# Fitting a nanobody to a Sphingomonas DUF6771 protein

The starting design is a nanobody whose three binding loops rest on a largely helical patch of its target, a DUF6771 family protein from Sphingomonas.

Target: MAKRVNPDPALIDHAKDAISQSPCWARVGLTCGNERLREEALTTLAGAVVDRLTNPPPAIDPRQLQLF

Starting design: EVQLLESGGGLVQPGGSLRLSCAASGRSLSPYPMGWFRQAPGKGREFVATIFPLGRITYYGDSVKGRFTISRDNSKNTAYLQMNSLRAEDTAVYYCAALDYVDPDDPSDPEVDYWGQGTQVTVSS

All structures and binding changes here are computed predictions, unconfirmed by experiment. Numbering is sequential along each chain, without an antibody scheme.

The binder's CDR1 loop lies against target Pro23, CDR2 against Arg36, Leu37, Glu40 and Thr43, and CDR3 against Cys24, Val28 and Leu37. All three meet target Trp25. Every substitution is in the binder, and each mutant is made from and compared with the best design so far.

## Tyrosine 32 to isoleucine, proline 53 to glutamate

True or false: this mutant and the starting design bind about equally?

Result: False; predicted binding is far worse. Tyr32 originally touches target Pro23, and Pro53 target Trp25. The mutant cannot be placed reliably, so its contacts are unknown.

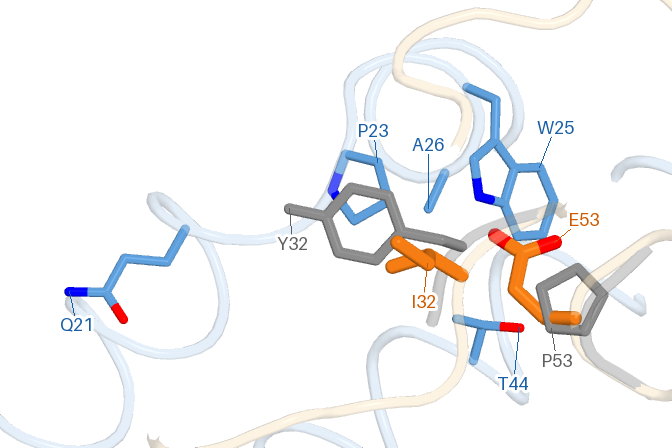
Isoleucine 32 and glutamate 53 overlaid on the earlier pose near Pro23 and Trp25, with old side chains gray, new ones orange and target residues blue. Dashes in these pictures mark polar contacts in a single prediction; only those that persist from model to model count as bonds in the text.

## Phenylalanine 52 to asparagine, leucine 54 to serine

Does this pair raise binding?

Result: It doesn't; predicted binding falls sharply. Phe52 covers target Trp25 and Leu37, while Leu54 meets target Glu40 and Thr43. Smaller polar groups may sacrifice that packing, though no dependable pose emerges.

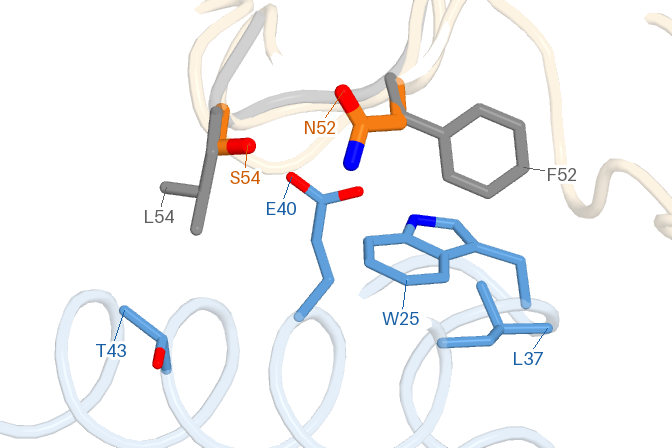
Asparagine 52 and serine 54 overlaid on the earlier pose near target Trp25 and Glu40.

## Proline 31 to valine

Is this substitution likely to hurt the interaction?

Result: No, it is predicted to help. Valine keeps proline's contact with target Pro23 and the backbone hydrogen bond to Trp25. It also reaches target Thr44, as binder Pro53 now does, suggesting that the branched side chain fills spare room. Val31 is carried forward.

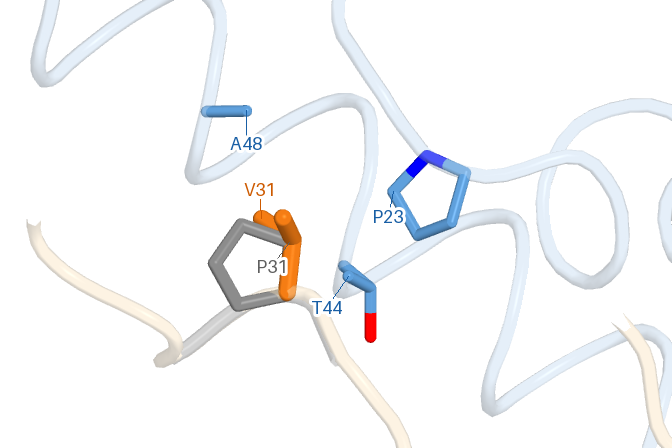
Proline 31 to valine beside target Pro23, Thr44 and Ala48.

## Phenylalanine 52 to histidine, leucine 54 to tyrosine

True or false: this mutant binds about as well as the Val31 design?

Result: False; modelled binding is much weaker, with no trustworthy pose. Histidine may be too polar for target Trp25 and Leu37, or tyrosine too bulky beside Glu40 and Thr43.

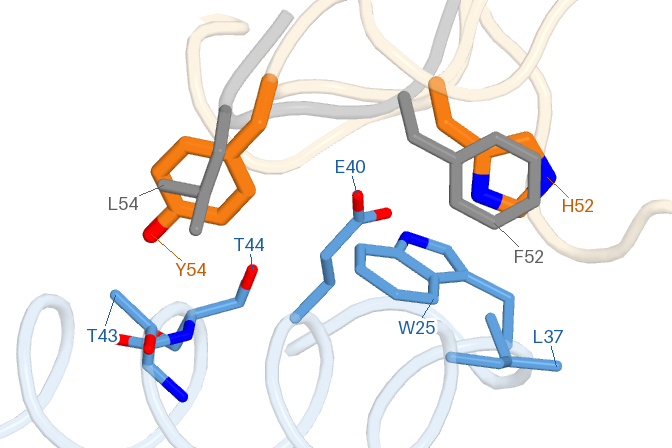
Histidine 52 and tyrosine 54 near target Trp25, Leu37 and Glu40.

## Proline 53 to isoleucine, tyrosine 101 to tryptophan

Do these substitutions strengthen binding?

Result: They don't; computed binding drops steeply. Pro53 fits against target Trp25 and Thr44, and Tyr101 against target Cys24, Trp25 and Val28. Larger replacements could crowd this area, but their placement is uncertain.

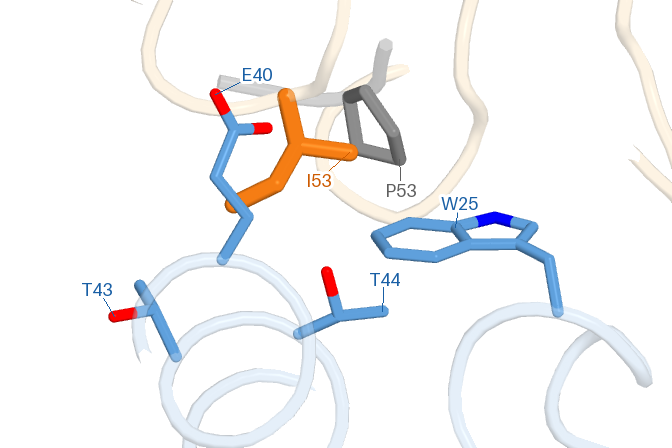
Proline 53 to isoleucine near target Trp25 and Thr44.

## Tyrosine 32 to valine, phenylalanine 52 to histidine

Would you expect this pair to hurt binding?

Result: Yes, the predicted loss is large. The original rings lie on target Pro23 and Trp25, respectively. Less nonpolar coverage is a plausible cause, without a reliable pose to check it.

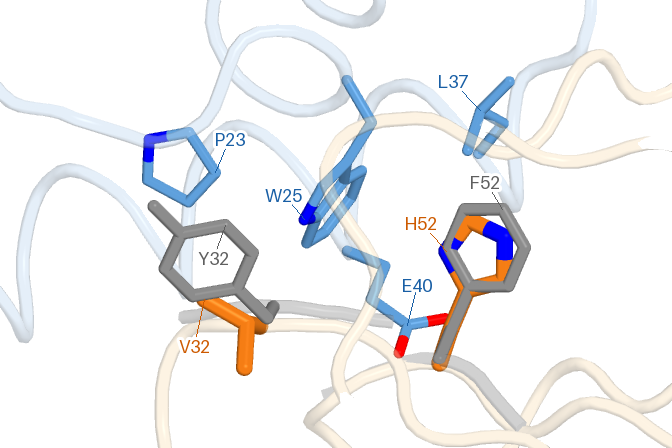
Valine 32 and histidine 52 near target Pro23 and Trp25.

## Glycine 55 to asparagine, leucine 99 to isoleucine

True or false: binding stays about the same?

Result: False; it is predicted to be far worse. Gly55 only grazes target Glu40, and Leu99 target Pro23 and Trp25. These marginal contacts don't explain the loss, and the mutant's position is unresolved.

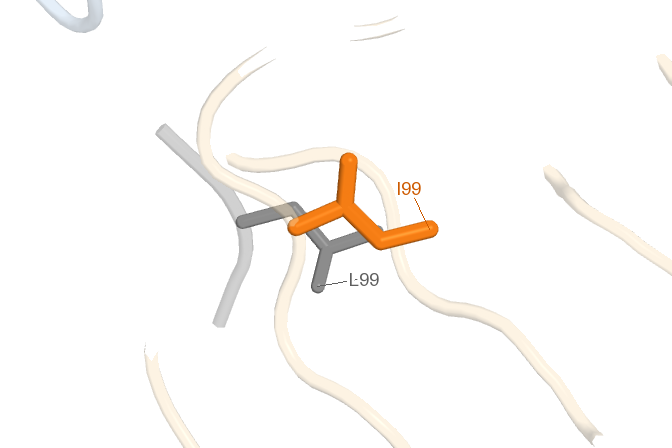
Leucine 99 to isoleucine, with no target residue close enough to draw.

## Leucine 54 to phenylalanine, arginine 56 to glutamine

Does this mutant bind more tightly?

Result: It doesn't; modelled binding weakens. Position 54 still touches target Glu40 and Thr43 but loses its backbone hydrogen bond to Glu40, and position 56 loses its own to target Arg36. Binder Phe52 and Pro53 also lose contacts, suggesting that CDR2 shifts.

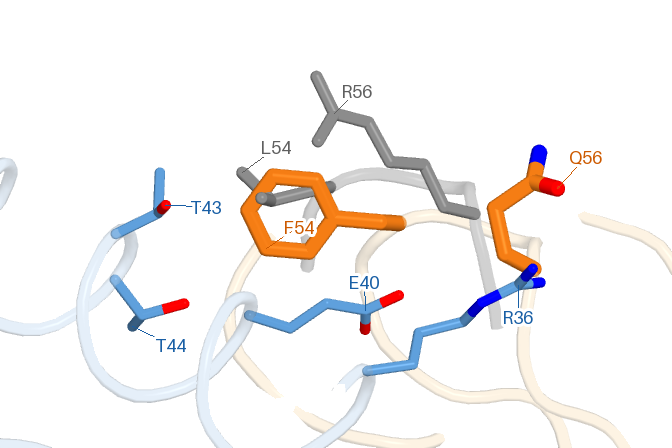
Phenylalanine 54 and glutamine 56 near target Arg36 and Glu40.

## Leucine 99 to proline

Is proline likely to harm the interaction?

Result: Yes, severely in the prediction, which yields no convincing pose. Leu99 hardly meets the target, so proline's constrained backbone may instead distort CDR3.

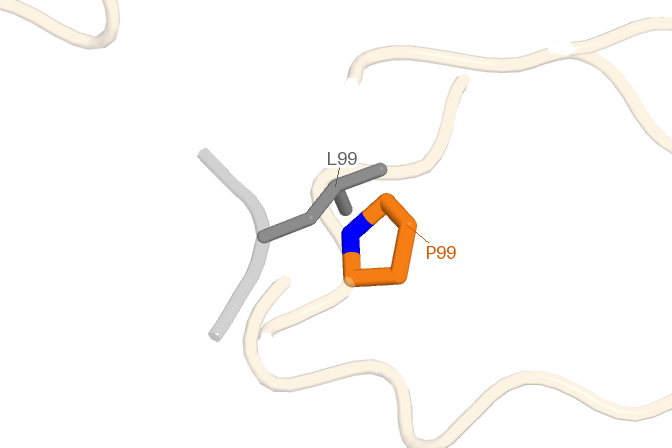
Leucine 99 to proline, with no target residue within drawing range.

## Tyrosine 32 to arginine, proline 53 to leucine

True or false: this mutant roughly matches the best design so far?

Result: False; computed binding is far poorer. Rings resting on target Pro23 and Trp25 give way to flexible chains, which may fit less snugly. The new contacts cannot be established.

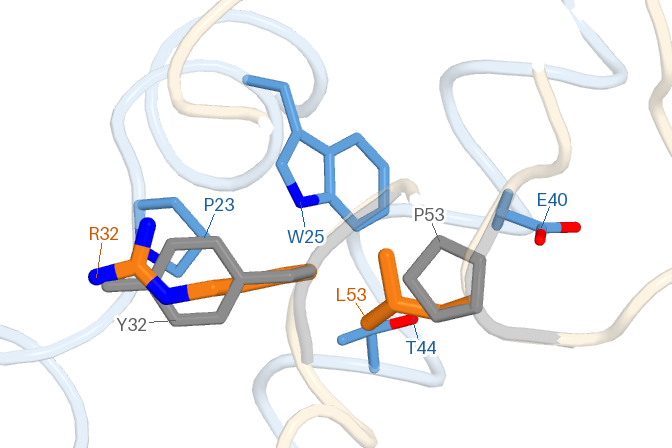
Arginine 32 and leucine 53 overlaid on the earlier pose near target Pro23 and Trp25.

## Isoleucine 57 to leucine, aspartate 100 to glycine

Does this pair improve binding?

Result: It doesn't; predicted binding falls greatly. Leu57 preserves the contacts with target Arg36, Leu37 and Glu40. Gly100 keeps the backbone pairing with target Cys24 and Trp25 but loses aspartate's hydrogen bond and packing with Cys24, which binder Tyr101 also leaves. This points to glycine without isolating it.

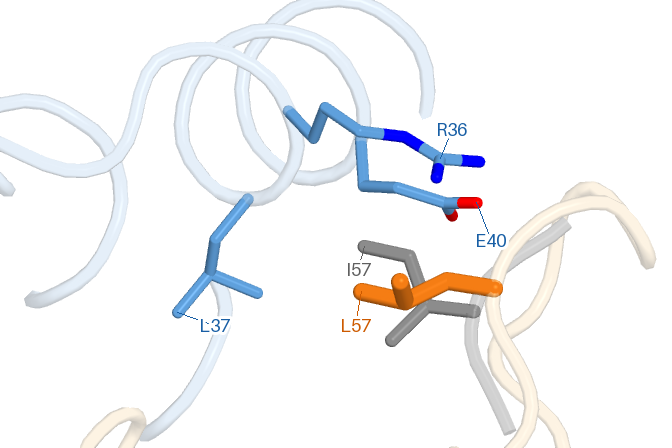
Isoleucine 57 to leucine beside target Arg36, Leu37 and Glu40.

## Leucine 54 to tyrosine, arginine 56 to tyrosine

Are these tyrosines likely to hurt?

Result: Yes, modelled binding is much worse. The original residues make backbone hydrogen bonds to target Glu40 and Arg36. Two bulky rings might displace the loop, although the mutant has no clear pose.

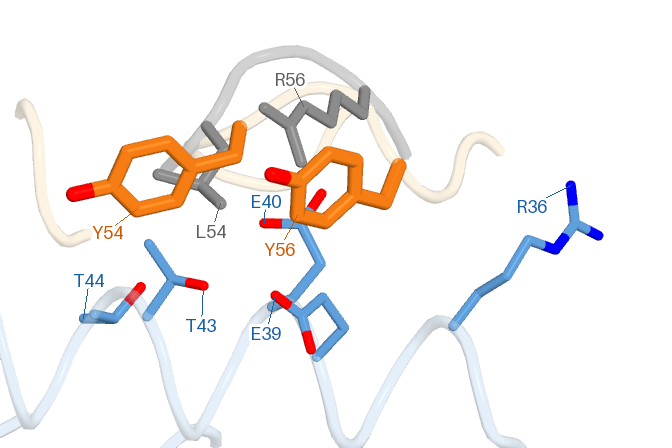
Tyrosines 54 and 56 near target Arg36, Glu40 and Thr43.

## Leucine 54 to isoleucine, proline 104 to glycine

True or false: these substitutions leave binding about level?

Result: False; predicted binding declines. Ile54 retains leucine's contacts, and binder Gly55 gains a backbone hydrogen bond to target Glu40. Gly104, however, gives up proline's contact with target Leu37 and may loosen CDR3.

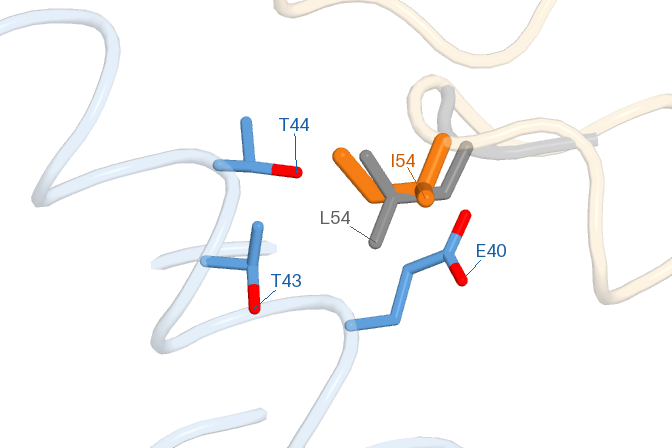
Leucine 54 to isoleucine beside target Glu40 and Thr43.

## Leucine 54 to threonine, proline 110 to valine

Do these substitutions raise binding?

Result: They do, in the prediction. Thr54 keeps leucine's contacts and adds a hydrogen bond to target Glu40, whose carboxylate suits a hydroxyl donor. Binder Pro53 gains contact with Glu40, while Tyr101 loses target Cys24. Position 110 has no lasting target contact before or after, making threonine the likelier, though unproven, cause. Both substitutions are carried forward.

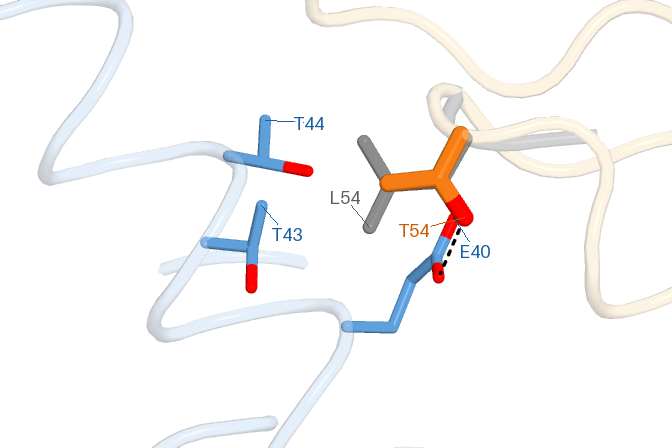
Leucine 54 to threonine beside target Glu40 and Thr43.

## Proline 33 to methionine, tyrosine 101 to methionine

Would these methionines be expected to weaken binding?

Result: Yes, the computed drop is large, and the pose is uncertain. Pro33 and Tyr101 both touch target Trp25, and flexible methionines may cradle it less well than rings do.

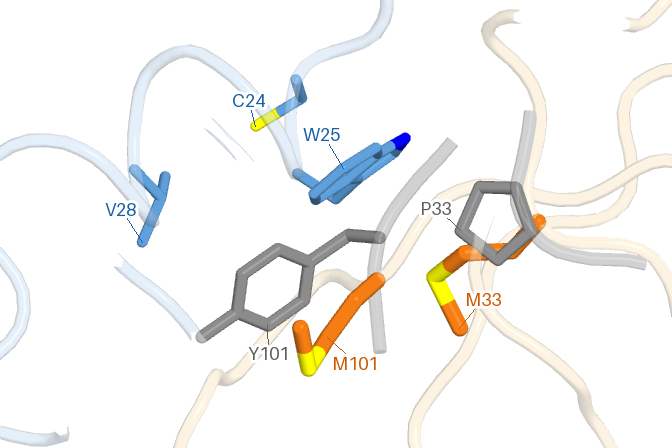
Methionines 33 and 101 near target Cys24, Trp25 and Val28.

## Aspartate 100 to asparagine

True or false: this mutant and the best design so far bind about equally?

Result: True, as modelled. Asparagine reproduces aspartate's hydrogen bonds and packing at target Cys24 and Trp25, suggesting that shape and hydrogen bonding matter more here than charge. Asp100 stays.

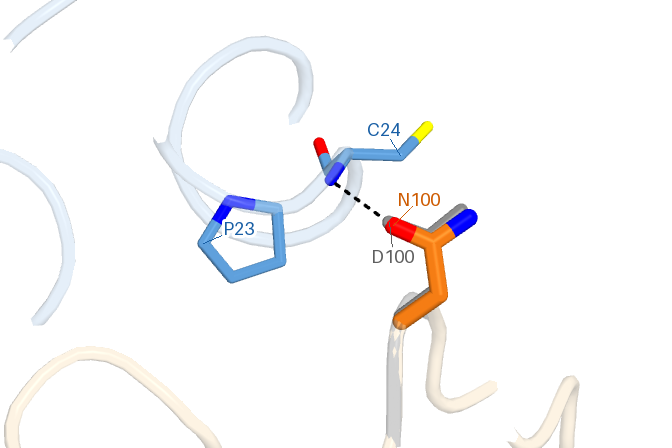
Aspartate 100 to asparagine beside target Pro23 and Cys24.

## Arginine 56 to tryptophan

Does tryptophan increase binding?

Result: It doesn't; predicted binding is far lower. The backbone hydrogen bond to target Arg36 survives and the ring adds contact with Glu40, so contacts don't explain the drop. Losing a positive charge near target Glu39 and Glu40 might contribute.

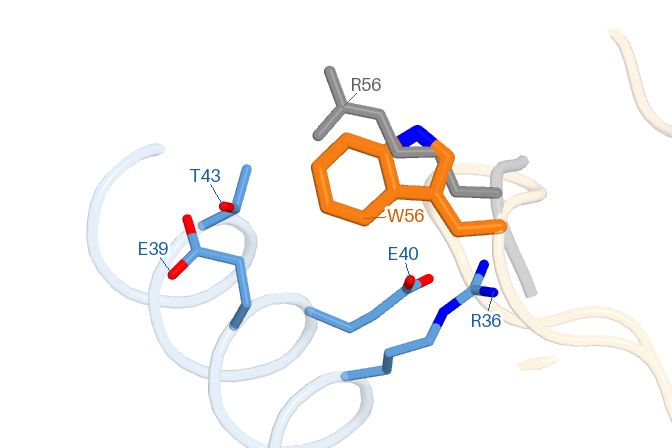
Arginine 56 to tryptophan near target Arg36, Glu39 and Glu40.

## Threonine 54 to leucine, isoleucine 57 to valine

Is this pair likely to hurt the interaction?

Result: Yes, computed binding worsens. Threonine's side-chain hydrogen bond and isoleucine's packing, both with target Glu40, disappear. Binder Pro53 loses target Glu40 and Thr44, and Tyr101 trades target Trp25 for Cys24. New backbone hydrogen bonds from CDR2 to Glu40 apparently cannot compensate.

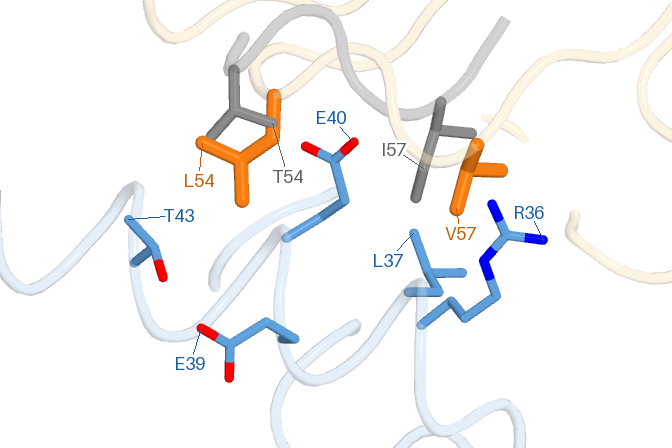
Leucine 54 and valine 57 near target Arg36, Leu37 and Glu40.

## Valine 31 to serine

True or false: serine serves about as well as valine?

Result: False; predicted binding is weaker. Serine keeps the contacts with target Pro23 and Trp25 but, like the original proline, misses Thr44. This supports the idea that valine helps by reaching it.

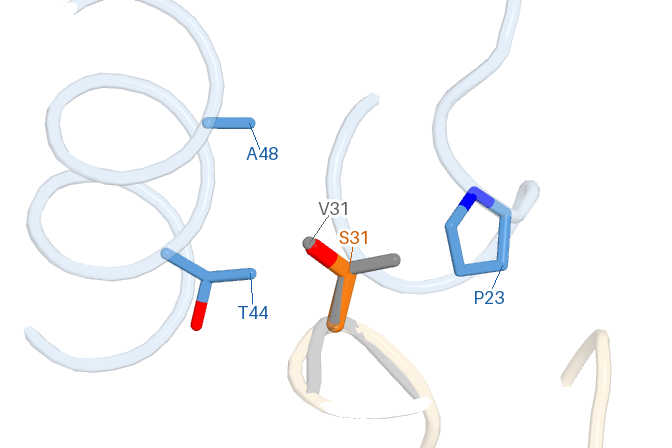
Valine 31 to serine beside target Pro23, Thr44 and Ala48.

## The final design and what the target favors

The best design combines proline 31 to valine, leucine 54 to threonine and proline 110 to valine. It is predicted to bind far better than the start, with moderate confidence in the modelled interface.

Final design: EVQLLESGGGLVQPGGSLRLSCAASGRSLSVYPMGWFRQAPGKGREFVATIFPTGRITYYGDSVKGRFTISRDNSKNTAYLQMNSLRAEDTAVYYCAALDYVDPDDPSDVEVDYWGQGTQVTVSS

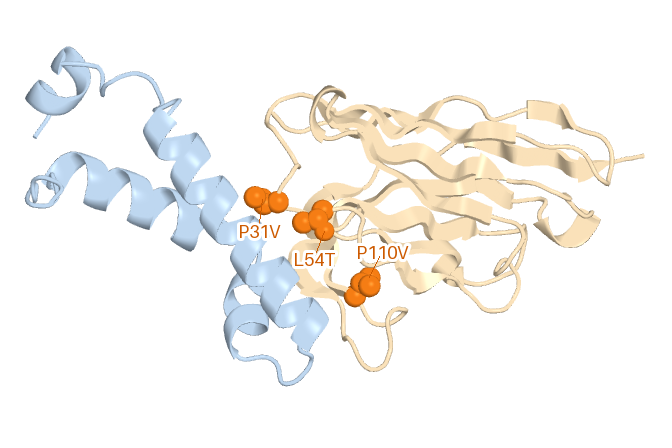
The final complex, with the target pale blue, the binder pale orange and the changed side chains as orange spheres.

The predictions favor a binder that surrounds target Pro23 and Trp25 with rings: Tyr32, Pro33, Phe52, Pro53 and Tyr101. These change only in double mutants, so their individual importance is uncertain. Binder Ile57 and Pro104 add nonpolar cover for target Leu37.

They also favor a branched nonpolar residue at 31 that reaches target Thr44, probably a small hydrogen bond donor at 54 for target Glu40, arginine at 56, and aspartate or asparagine at 100 for the backbone of target Cys24. They argue against aromatic bulk at 54 or 56, proline at 99 and, less certainly, glycine at 100 or 104.